Minibinder design against immunity protein Imm1

The target was immunity protein Imm1 from Pseudonocardiaceae, possibly a single domain of the full protein. Its binding site spread across several strands and the loops and helical residues around them, presenting aromatic, small polar and acidic side chains.

Target sequence: MAQGLKVYYDAGHADDPVVVTTPQQVRELLATVRDKHPAGNAVLLTIVHAEDPWSSELNAGLDGDVGVLHYSGEDHPDGAYSHSRMPSNSEPVIYYYVTADTEFPPDSEVTAADVEDAVVAYLATNQRPETVPWQTGHRPPQGPE

Starting minibinder, 63 residues: RFNSMTLRNAARADNPTIQELYQKFEAAVEEAEEGGEESEEEMRQTLNELRKAYFAYLAAQSQ

The two are predicted to dock like this:
């Protein structure tokens, strides 16, 4: 019955990711994550559809009142970073996936509310969220083709 | 299939278990592009295993 997301962001999630199936559950989870990771303790989450974890992947970062997004999927195979409406960083920003520092472009930060809205949209559509602007290749892609 | 952070990170990980799973995934993708239903199931299973293995690799580095 349920569309659902599997969410990975903590060491214990390797075998037991968090499952959310409703917009309310998404917002409650992200509020919990924000409470545990105040500004300066930036965290990155990997989010996939539970019943279709291979068609797309949304990565969401949270750092207090701001965050970042990266999306890739069959609809956008090259992948893209979010694009800040009001860029304020001159250097790449770092979000931590467990222990791994993950670099995001300096103009990629959006509001934490934007991140929440994007994850809710991703739950509903399994497509790139249309609730934020996306970059068109600010930096060359790195990784497997 | 697409430039996900999971696959990008897996390709770069200095870990033989992850590299073996990444190679199995790549092989399964190639067979699935030729239309094999069993290859698609293997692709999906291997991707799930790869995500778990990469996450466990990161968790082990924190300890």
């Amino acid at each position: 019955m349920a569309q659902g997301l599997k969410v990975y962001y903590d060491a214990g999630h390797a075998d037991d990711p968090v499952v959310v199936t409703t917009p309310q559950q998404v917002r409650e989870l992200l509020a919990t994550v924000r409470d545990k990771h105040p500004a300066g303790n930036a965290v990155l989450l990997t989010i996939v559809h539970a019943e279709d974890p291979w068609s797309s992947e949304l990565n969401a970062g949270l750092d207090g009142d701001v965050g970042v997004l990266h999306y890739s999927g069959e609809d956008h195979p090259d992948g893209a970073y979010s694009h800040s409406r009001m860029p304020s960083n001159s250097e790449p920003v770092i979000y931590y996936y467990v222990t791994a520092d993950t670099e995001f472009p300096p103009d990629s930060e959006v509001t934490a509310a934007d991140v929440e809205d994007a994850v809710v949209a991703y739950l509903a559509t399994n497509q790139r969220p249309e609730t934020v602007p996306w970059q068109t290749g600010h930096r060359p892609p790195q990784g497997p083709e | 299939r697409f430039n996900s952070m999971t696959l990008r990170n897996a390709a770069r990980a200095d870990n033989p278990t992850i590299q073996e799973l990444y190679q199995k995934f790549e092989a399964a993708v190639e067979e699935a592009e030729e239309g094999g239903e069993e290859s698609e199931e293997e692709m999906r299973q291997t991707l799930n295993e790869l995500r778990k293995a990469y996450f466990a690799y990161l968790a082990a580095q924190s300890q």

All structures were computed, and every effect on binding was a prediction drawn from the modelled interface, not a measurement. The starting binder met the target through its N-terminal loop, helix 1 and helix 3. Each candidate was made from, and compared with, the best design so far, called the baseline.

1. R8Q, in helix 1, was predicted to be harmless, ranking about level with the start. Binder Arg8 had formed a hydrogen bond with target Tyr81, whereas the shorter, neutral glutamine only grazed target His70. Losing that bond carried no evident cost in this background, and the starting design remained the baseline.

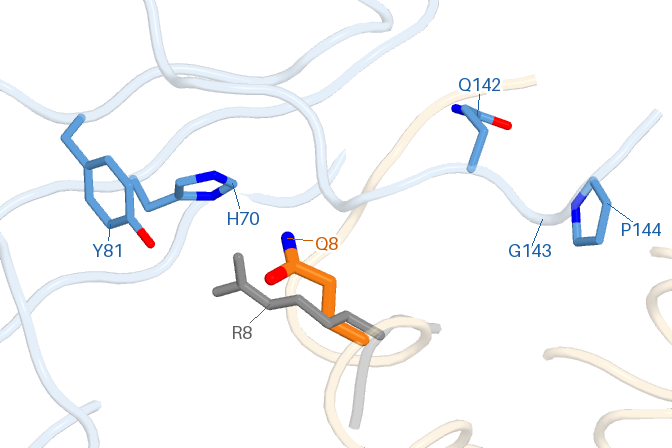
R8Q is shown with the old side chain in gray, the new one in orange, and target residues including His70 and Tyr81 in blue. These views use one predicted model apiece and draw its polar contacts as dashes; only those that persist from model to model count as bonds in the text.

2. L47D, in helix 3, ranked higher and became the baseline. Both leucine and aspartate lay against target Trp54, so the local contact did not explain the gain. Elsewhere, binder Ser4 and Thr6 gained hydrogen bonds to target Glu57 and Thr46, respectively, and binder Lys52 formed a salt bridge with target Asp15, while binder Arg51 lost its bond to the backbone of target Pro53. The benefit may have come from this rearrangement of polar contacts.

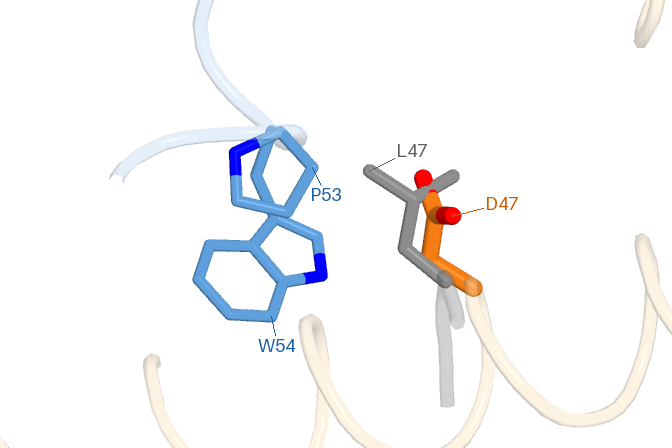
L47D is shown beside target Pro53 and Trp54.

3. N3M, in the N-terminal loop, ranked lower and was dropped. Binder Asn3 had made hydrogen bonds through its backbone to target Ser72 and Pro77, and also bonded to the backbone of target Asp78. Methionine, which lacks asparagine's polar amide, only brushed Ser72 and Pro77. Binder Met5 also lost contact with target Tyr81, suggesting that this stretch sat less securely in this background.

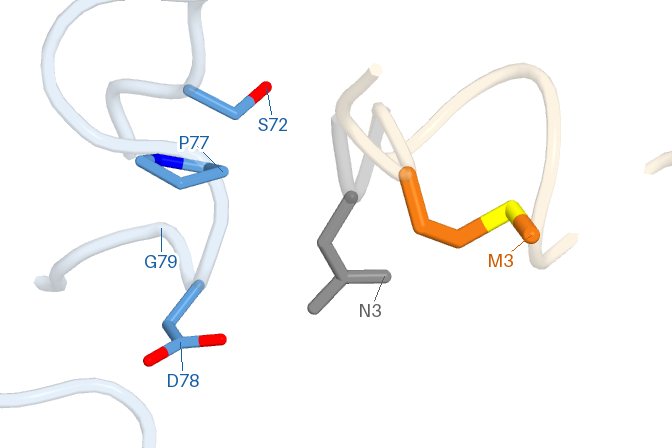
N3M appears with target Ser72, Pro77, Asp78 and Gly79.

4. N48E, in helix 3, was predicted to be harmful and was not kept. Old and new side chains alike made only glancing contact with target Trp54. However, the hydrogen bonds from binder Ser4 and Thr6 and the salt bridge from binder Lys52 that had arrived with L47D disappeared. The cost therefore seemed indirect, perhaps a response to the added negative charge.

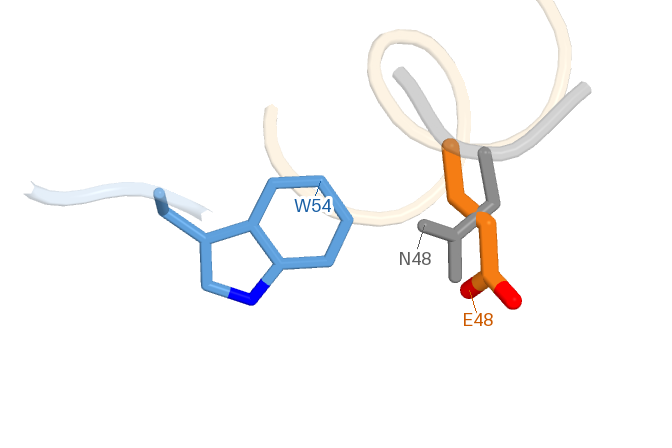
N48E is drawn next to target Trp54.

5. With R1M, at the binder's N-terminus, the candidate ranked lower, so arginine stayed. Either residue merely skimmed target Pro77, and the contacts did not explain the result. A positive charge may have suited the nearby target loop, which carried Glu74 and Asp78, although no salt bridge appeared there.

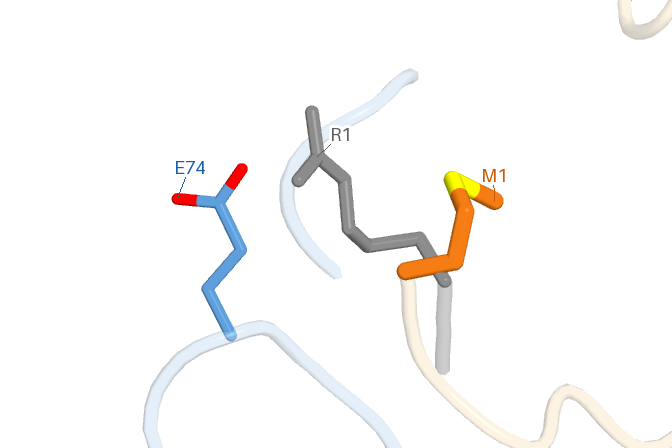
R1M is shown near target Glu74.

6. R8Q, now made on the baseline carrying L47D, ranked lower and was discarded. The hydrogen bond to target Tyr81 was lost again, and glutamine found no lasting partner. This time binder Asn3 also lost its bonds to target Ser72 and Asp78. A replacement tolerated in the starting design thus carried a cost in a nearly identical one, possibly because the disturbance spread into the N-terminal loop.

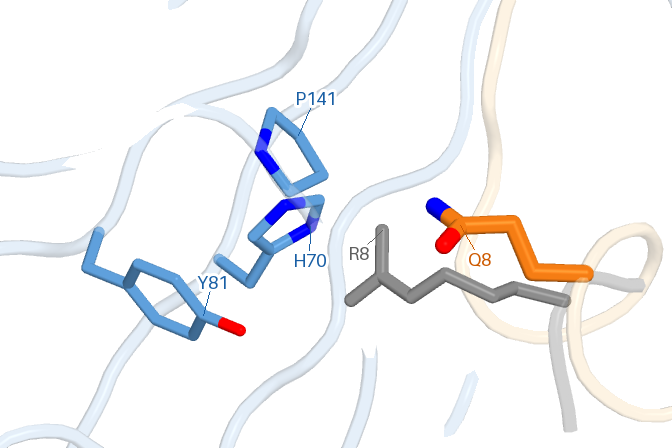
R8Q appears with target His70, Tyr81 and Pro141.

7. A59R, near the end of helix 3, was predicted to be harmful, and the baseline stood. Arginine rested against target Ala11, as alanine had, but found no partner for its charge. Despite new contacts with target Glu57 elsewhere, binder Arg44 lost its backbone hydrogen bond to target Trp54, and binder Phe55 parted from target His13. The added bulk may have disturbed the seating of the helix.

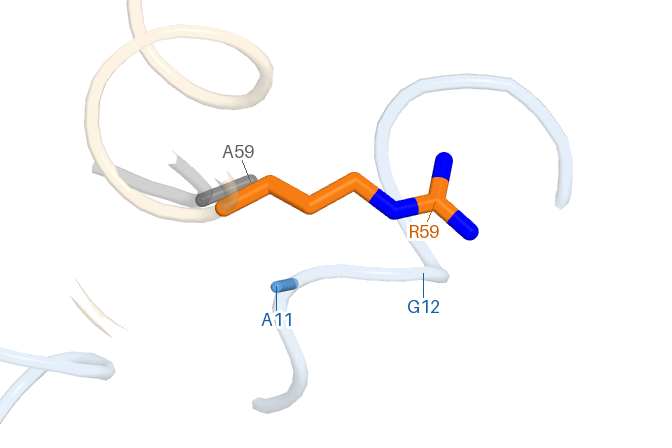
A59R is shown alongside target Ala11 and Gly12.

8. M5G, at the start of helix 1, ranked lower and was set aside. The long, flexible side chain of binder Met5 had nestled among target Asn59, His70, Tyr81, Thr102 and Phe104. Glycine left that partly aromatic pocket empty and made only faint contact with target Glu57 and Ser72. Lost packing was the likeliest cause, though glycine's low helix propensity may have contributed.

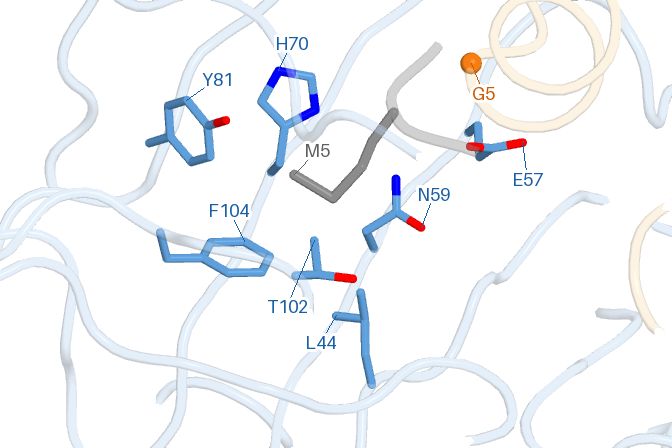
M5G is drawn among target residues including Asn59, His70, Tyr81, Thr102 and Phe104.

9. R44S/R51I/F55L, all in helix 3, together ranked lower, and none was carried forward. At binder position 44, serine retained little of arginine's contact with target Trp54. At position 51, isoleucine exchanged the salt bridge to target Glu57 for nonpolar contact with target Tyr8 and Val48. At position 55, leucine still met target Tyr8, Ala14 and Tyr97, but no longer His13. The missing salt bridge was a plausible cause, but this candidate could not separate the replacements.

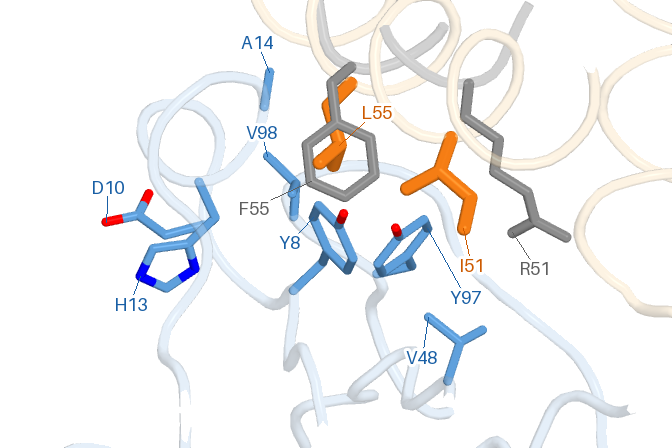
F55L and R51I are shown with target residues including Tyr8, His13, Ala14, Val48 and Tyr97.

10. R51L, alone in helix 3, ranked far lower and was rejected. Leucine leaned against target Tyr8 but could not reproduce the salt bridge from binder Arg51 to target Glu57. Hydrogen bonds from binder Arg44 to target Trp54 and from binder Gln61 to target Thr99 also vanished. Together with the previous candidate, this suggested that hydrophobic contact was a poor substitute for charge pairing at position 51.

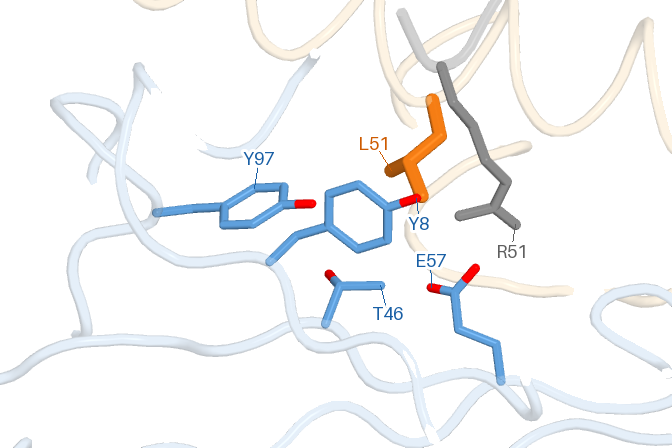
R51L appears with target Tyr8, Thr46, Glu57 and Tyr97.

11. L58Q, further along helix 3, was predicted to be very harmful, so leucine was retained. Binder Leu58 had covered a hydrophobic patch formed by target Tyr97, Val98 and Ala100, of which glutamine reached only Tyr97. Burying an amide without a hydrogen-bond partner is generally costly, and this patch probably called for a nonpolar side chain.

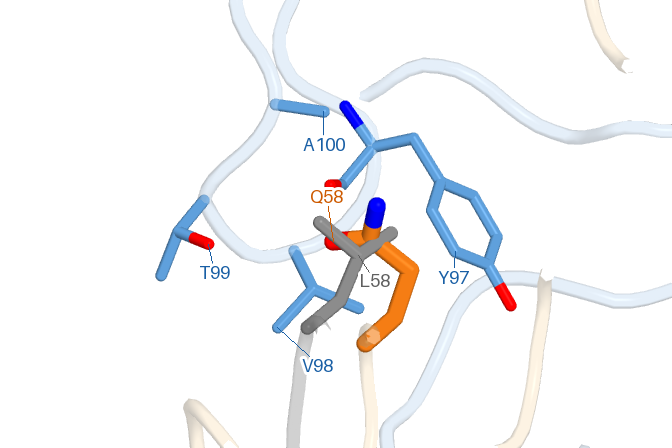
L58Q is shown with target Tyr97, Val98, Thr99 and Ala100.

12. F2H/D47L/K52R was predicted to be helpful, and the whole set entered the baseline. In the N-terminal loop, binder His2 occupied much the same niche as phenylalanine, among target Ser55, Ser56, Ser72, Gly73 and Pro77. It added hydrogen bonds to target Ser72 and to the backbone of target Trp54 and Ser56, as a compact polar ring can in such surroundings. In helix 3, binder position 47 returned to leucine, still against target Trp54, while binder Arg52 kept lysine's salt bridge to target Asp15 and also lay along Ala14 and Asp15. The histidine's bonds offered an attractive explanation, but no replacement could be credited individually. Nor did the result show that leucine was preferable at position 47, where aspartate had ranked higher when tested alone.

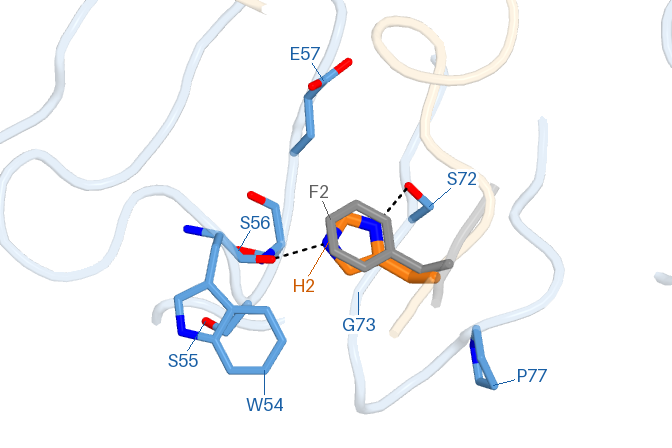
F2H is drawn among target residues including Trp54, Ser55, Ser56, Ser72, Gly73 and Pro77.

13. H2Y/N3I/Q19M ranked far lower and left the baseline unchanged. Binder Tyr2 preserved the bonds to the backbone of target Trp54 and Ser56, but lost histidine's bond to target Ser72. Binder Ile3 kept the backbone pairing with target Pro77, and binder position 19, in helix 2, made no persistent target contact in either form. Binder Ser4 and Met5 lost backbone bonds to target Ser72 and Glu57, respectively. A larger ring beside a branched residue may have strained the loop, though the blame could not be assigned to any one replacement.

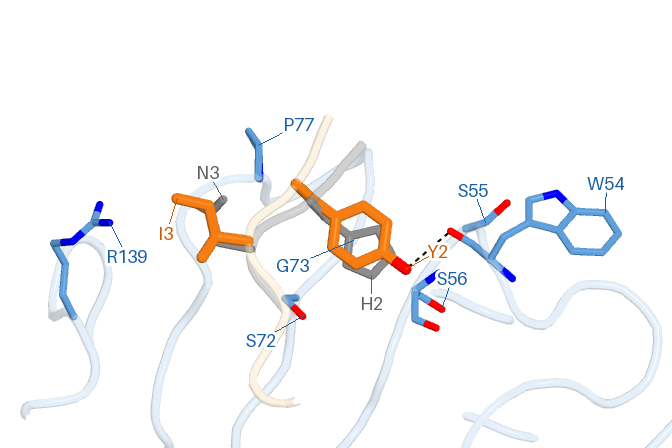
H2Y and N3I appear with target residues including Trp54, Ser56, Ser72 and Pro77.

14. R8T, in helix 1, was predicted to be very harmful and was dropped. Binder Arg8 had bonded to target Tyr81 and rested against target Pro140, whereas the short threonine held on to neither. The binder shifted on the target: its Ser4 found the backbone of target Pro53 and Trp54, while its His2 and Asn3 lost contacts with target Pro77. Arginine's reach probably helped steady this end of the binder, to a degree that depended on the background, since glutamine had been tolerated in the starting design.

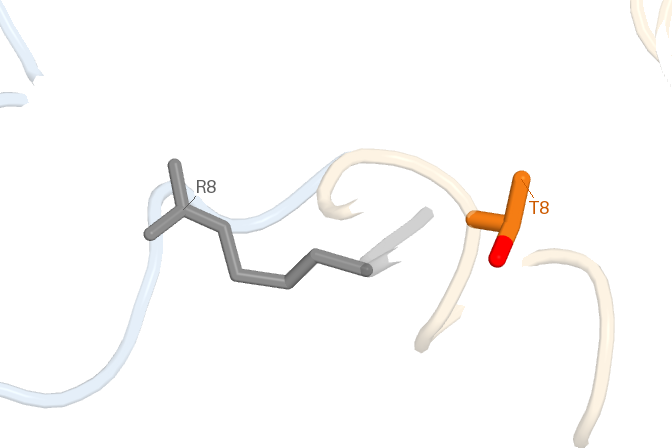
R8T is shown with the old binder laid onto the new pose and no target residue near enough to draw.

15. With F55V, in helix 3, the candidate ranked higher and became the baseline. Valine kept phenylalanine's contacts with target Tyr8, Ala14 and Tyr97, gave up Tyr9, Thr46 and Val98, and added Ala11. Nearby, binder Tyr54 gained contact with target Tyr97, and binder Leu58 with target Ala100. The smaller hydrophobic side chain may have let its neighbours settle against the target. Leucine at this position had been tried only alongside other replacements, so it neither confirmed nor contradicted that reading.

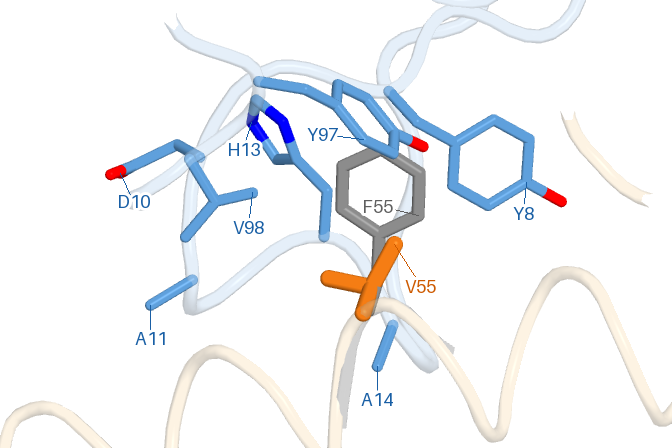
F55V is shown among target residues including Tyr8, Ala11, Ala14, Tyr97 and Val98.

16. N3M, repeated in the N-terminal loop of this baseline, was predicted to be harmless but brought no gain, so asparagine stayed. Methionine gave up the bonds to target Ser72 and Asp78 yet retained the backbone-to-backbone hydrogen bond with target Pro77. That bond had been lost in candidate 3, where the same replacement ranked lower. The placement of the backbone may therefore have mattered more here than the side chain itself.

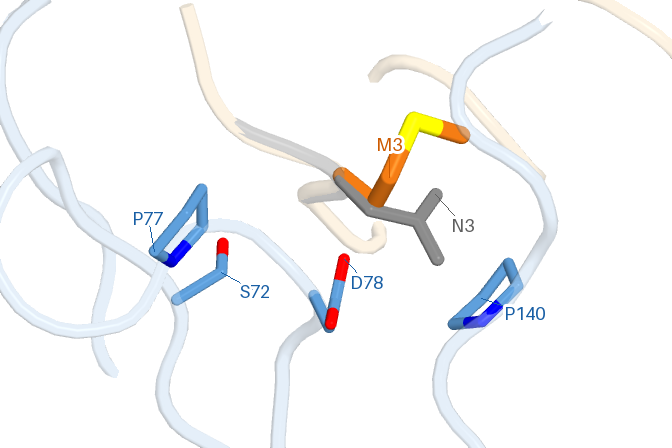
N3M is drawn with target Ser72, Pro77, Asp78 and Pro140.

The best design overall was candidate 15, which ranked far higher than the start and had a confidently predicted interface. It differed from the start by F2H/K52R/F55V, since L47D had been adopted and later reversed.

Final sequence: RHNSMTLRNAARADNPTIQELYQKFEAAVEEAEEGGEESEEEMRQTLNELRRAYVAYLAAQSQ

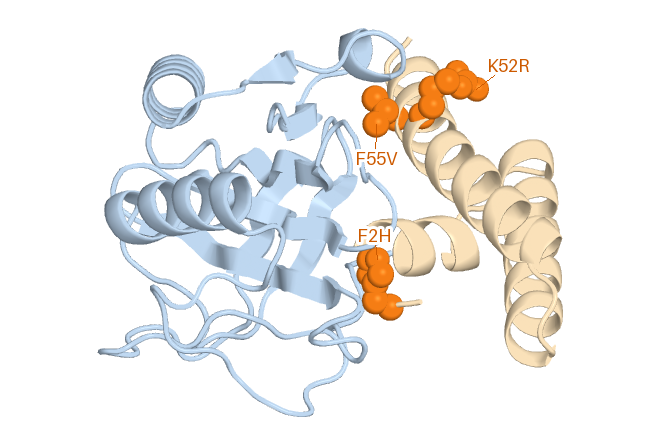
The whole final complex is shown with the target in pale blue, the binder in pale orange, and the side chains from F2H/K52R/F55V as orange spheres.

At the binder's N-terminal end, the predictions favored polar contacts around a hydrophobic anchor. The best design placed a compact, hydrogen-bonding histidine at position 2 among the target's serines, although its contribution was never isolated. The binder backbone at position 3 paired with target Pro77, with asparagine the safer side chain, and binder Thr6 bonded to target Glu57. A long nonpolar methionine was favored at position 5, in the pocket by target Tyr81 and Phe104, and arginine was the safest choice tried at positions 1 and 8.

Along helix 3, the predictions favored binder Arg51 opposite target Glu57, and the higher-ranking designs also paired a positive side chain at position 52 with target Asp15. Binder positions 44 and 47 covered target Trp54, with either leucine or aspartate workable at 47. Modest nonpolar side chains suited the rest: binder Val55 by target Tyr8 and Tyr97, binder Leu58 by target Tyr97, Val98 and Ala100, and binder Ala59 by target Ala11. The changes to avoid, by these predictions, were above all a hydrophobic residue at binder position 51, a polar one at 58, a short one at 8 and the combination H2Y/N3I/Q19M, followed by glycine at 5, glutamate at 48 and a bulky charged residue at 59.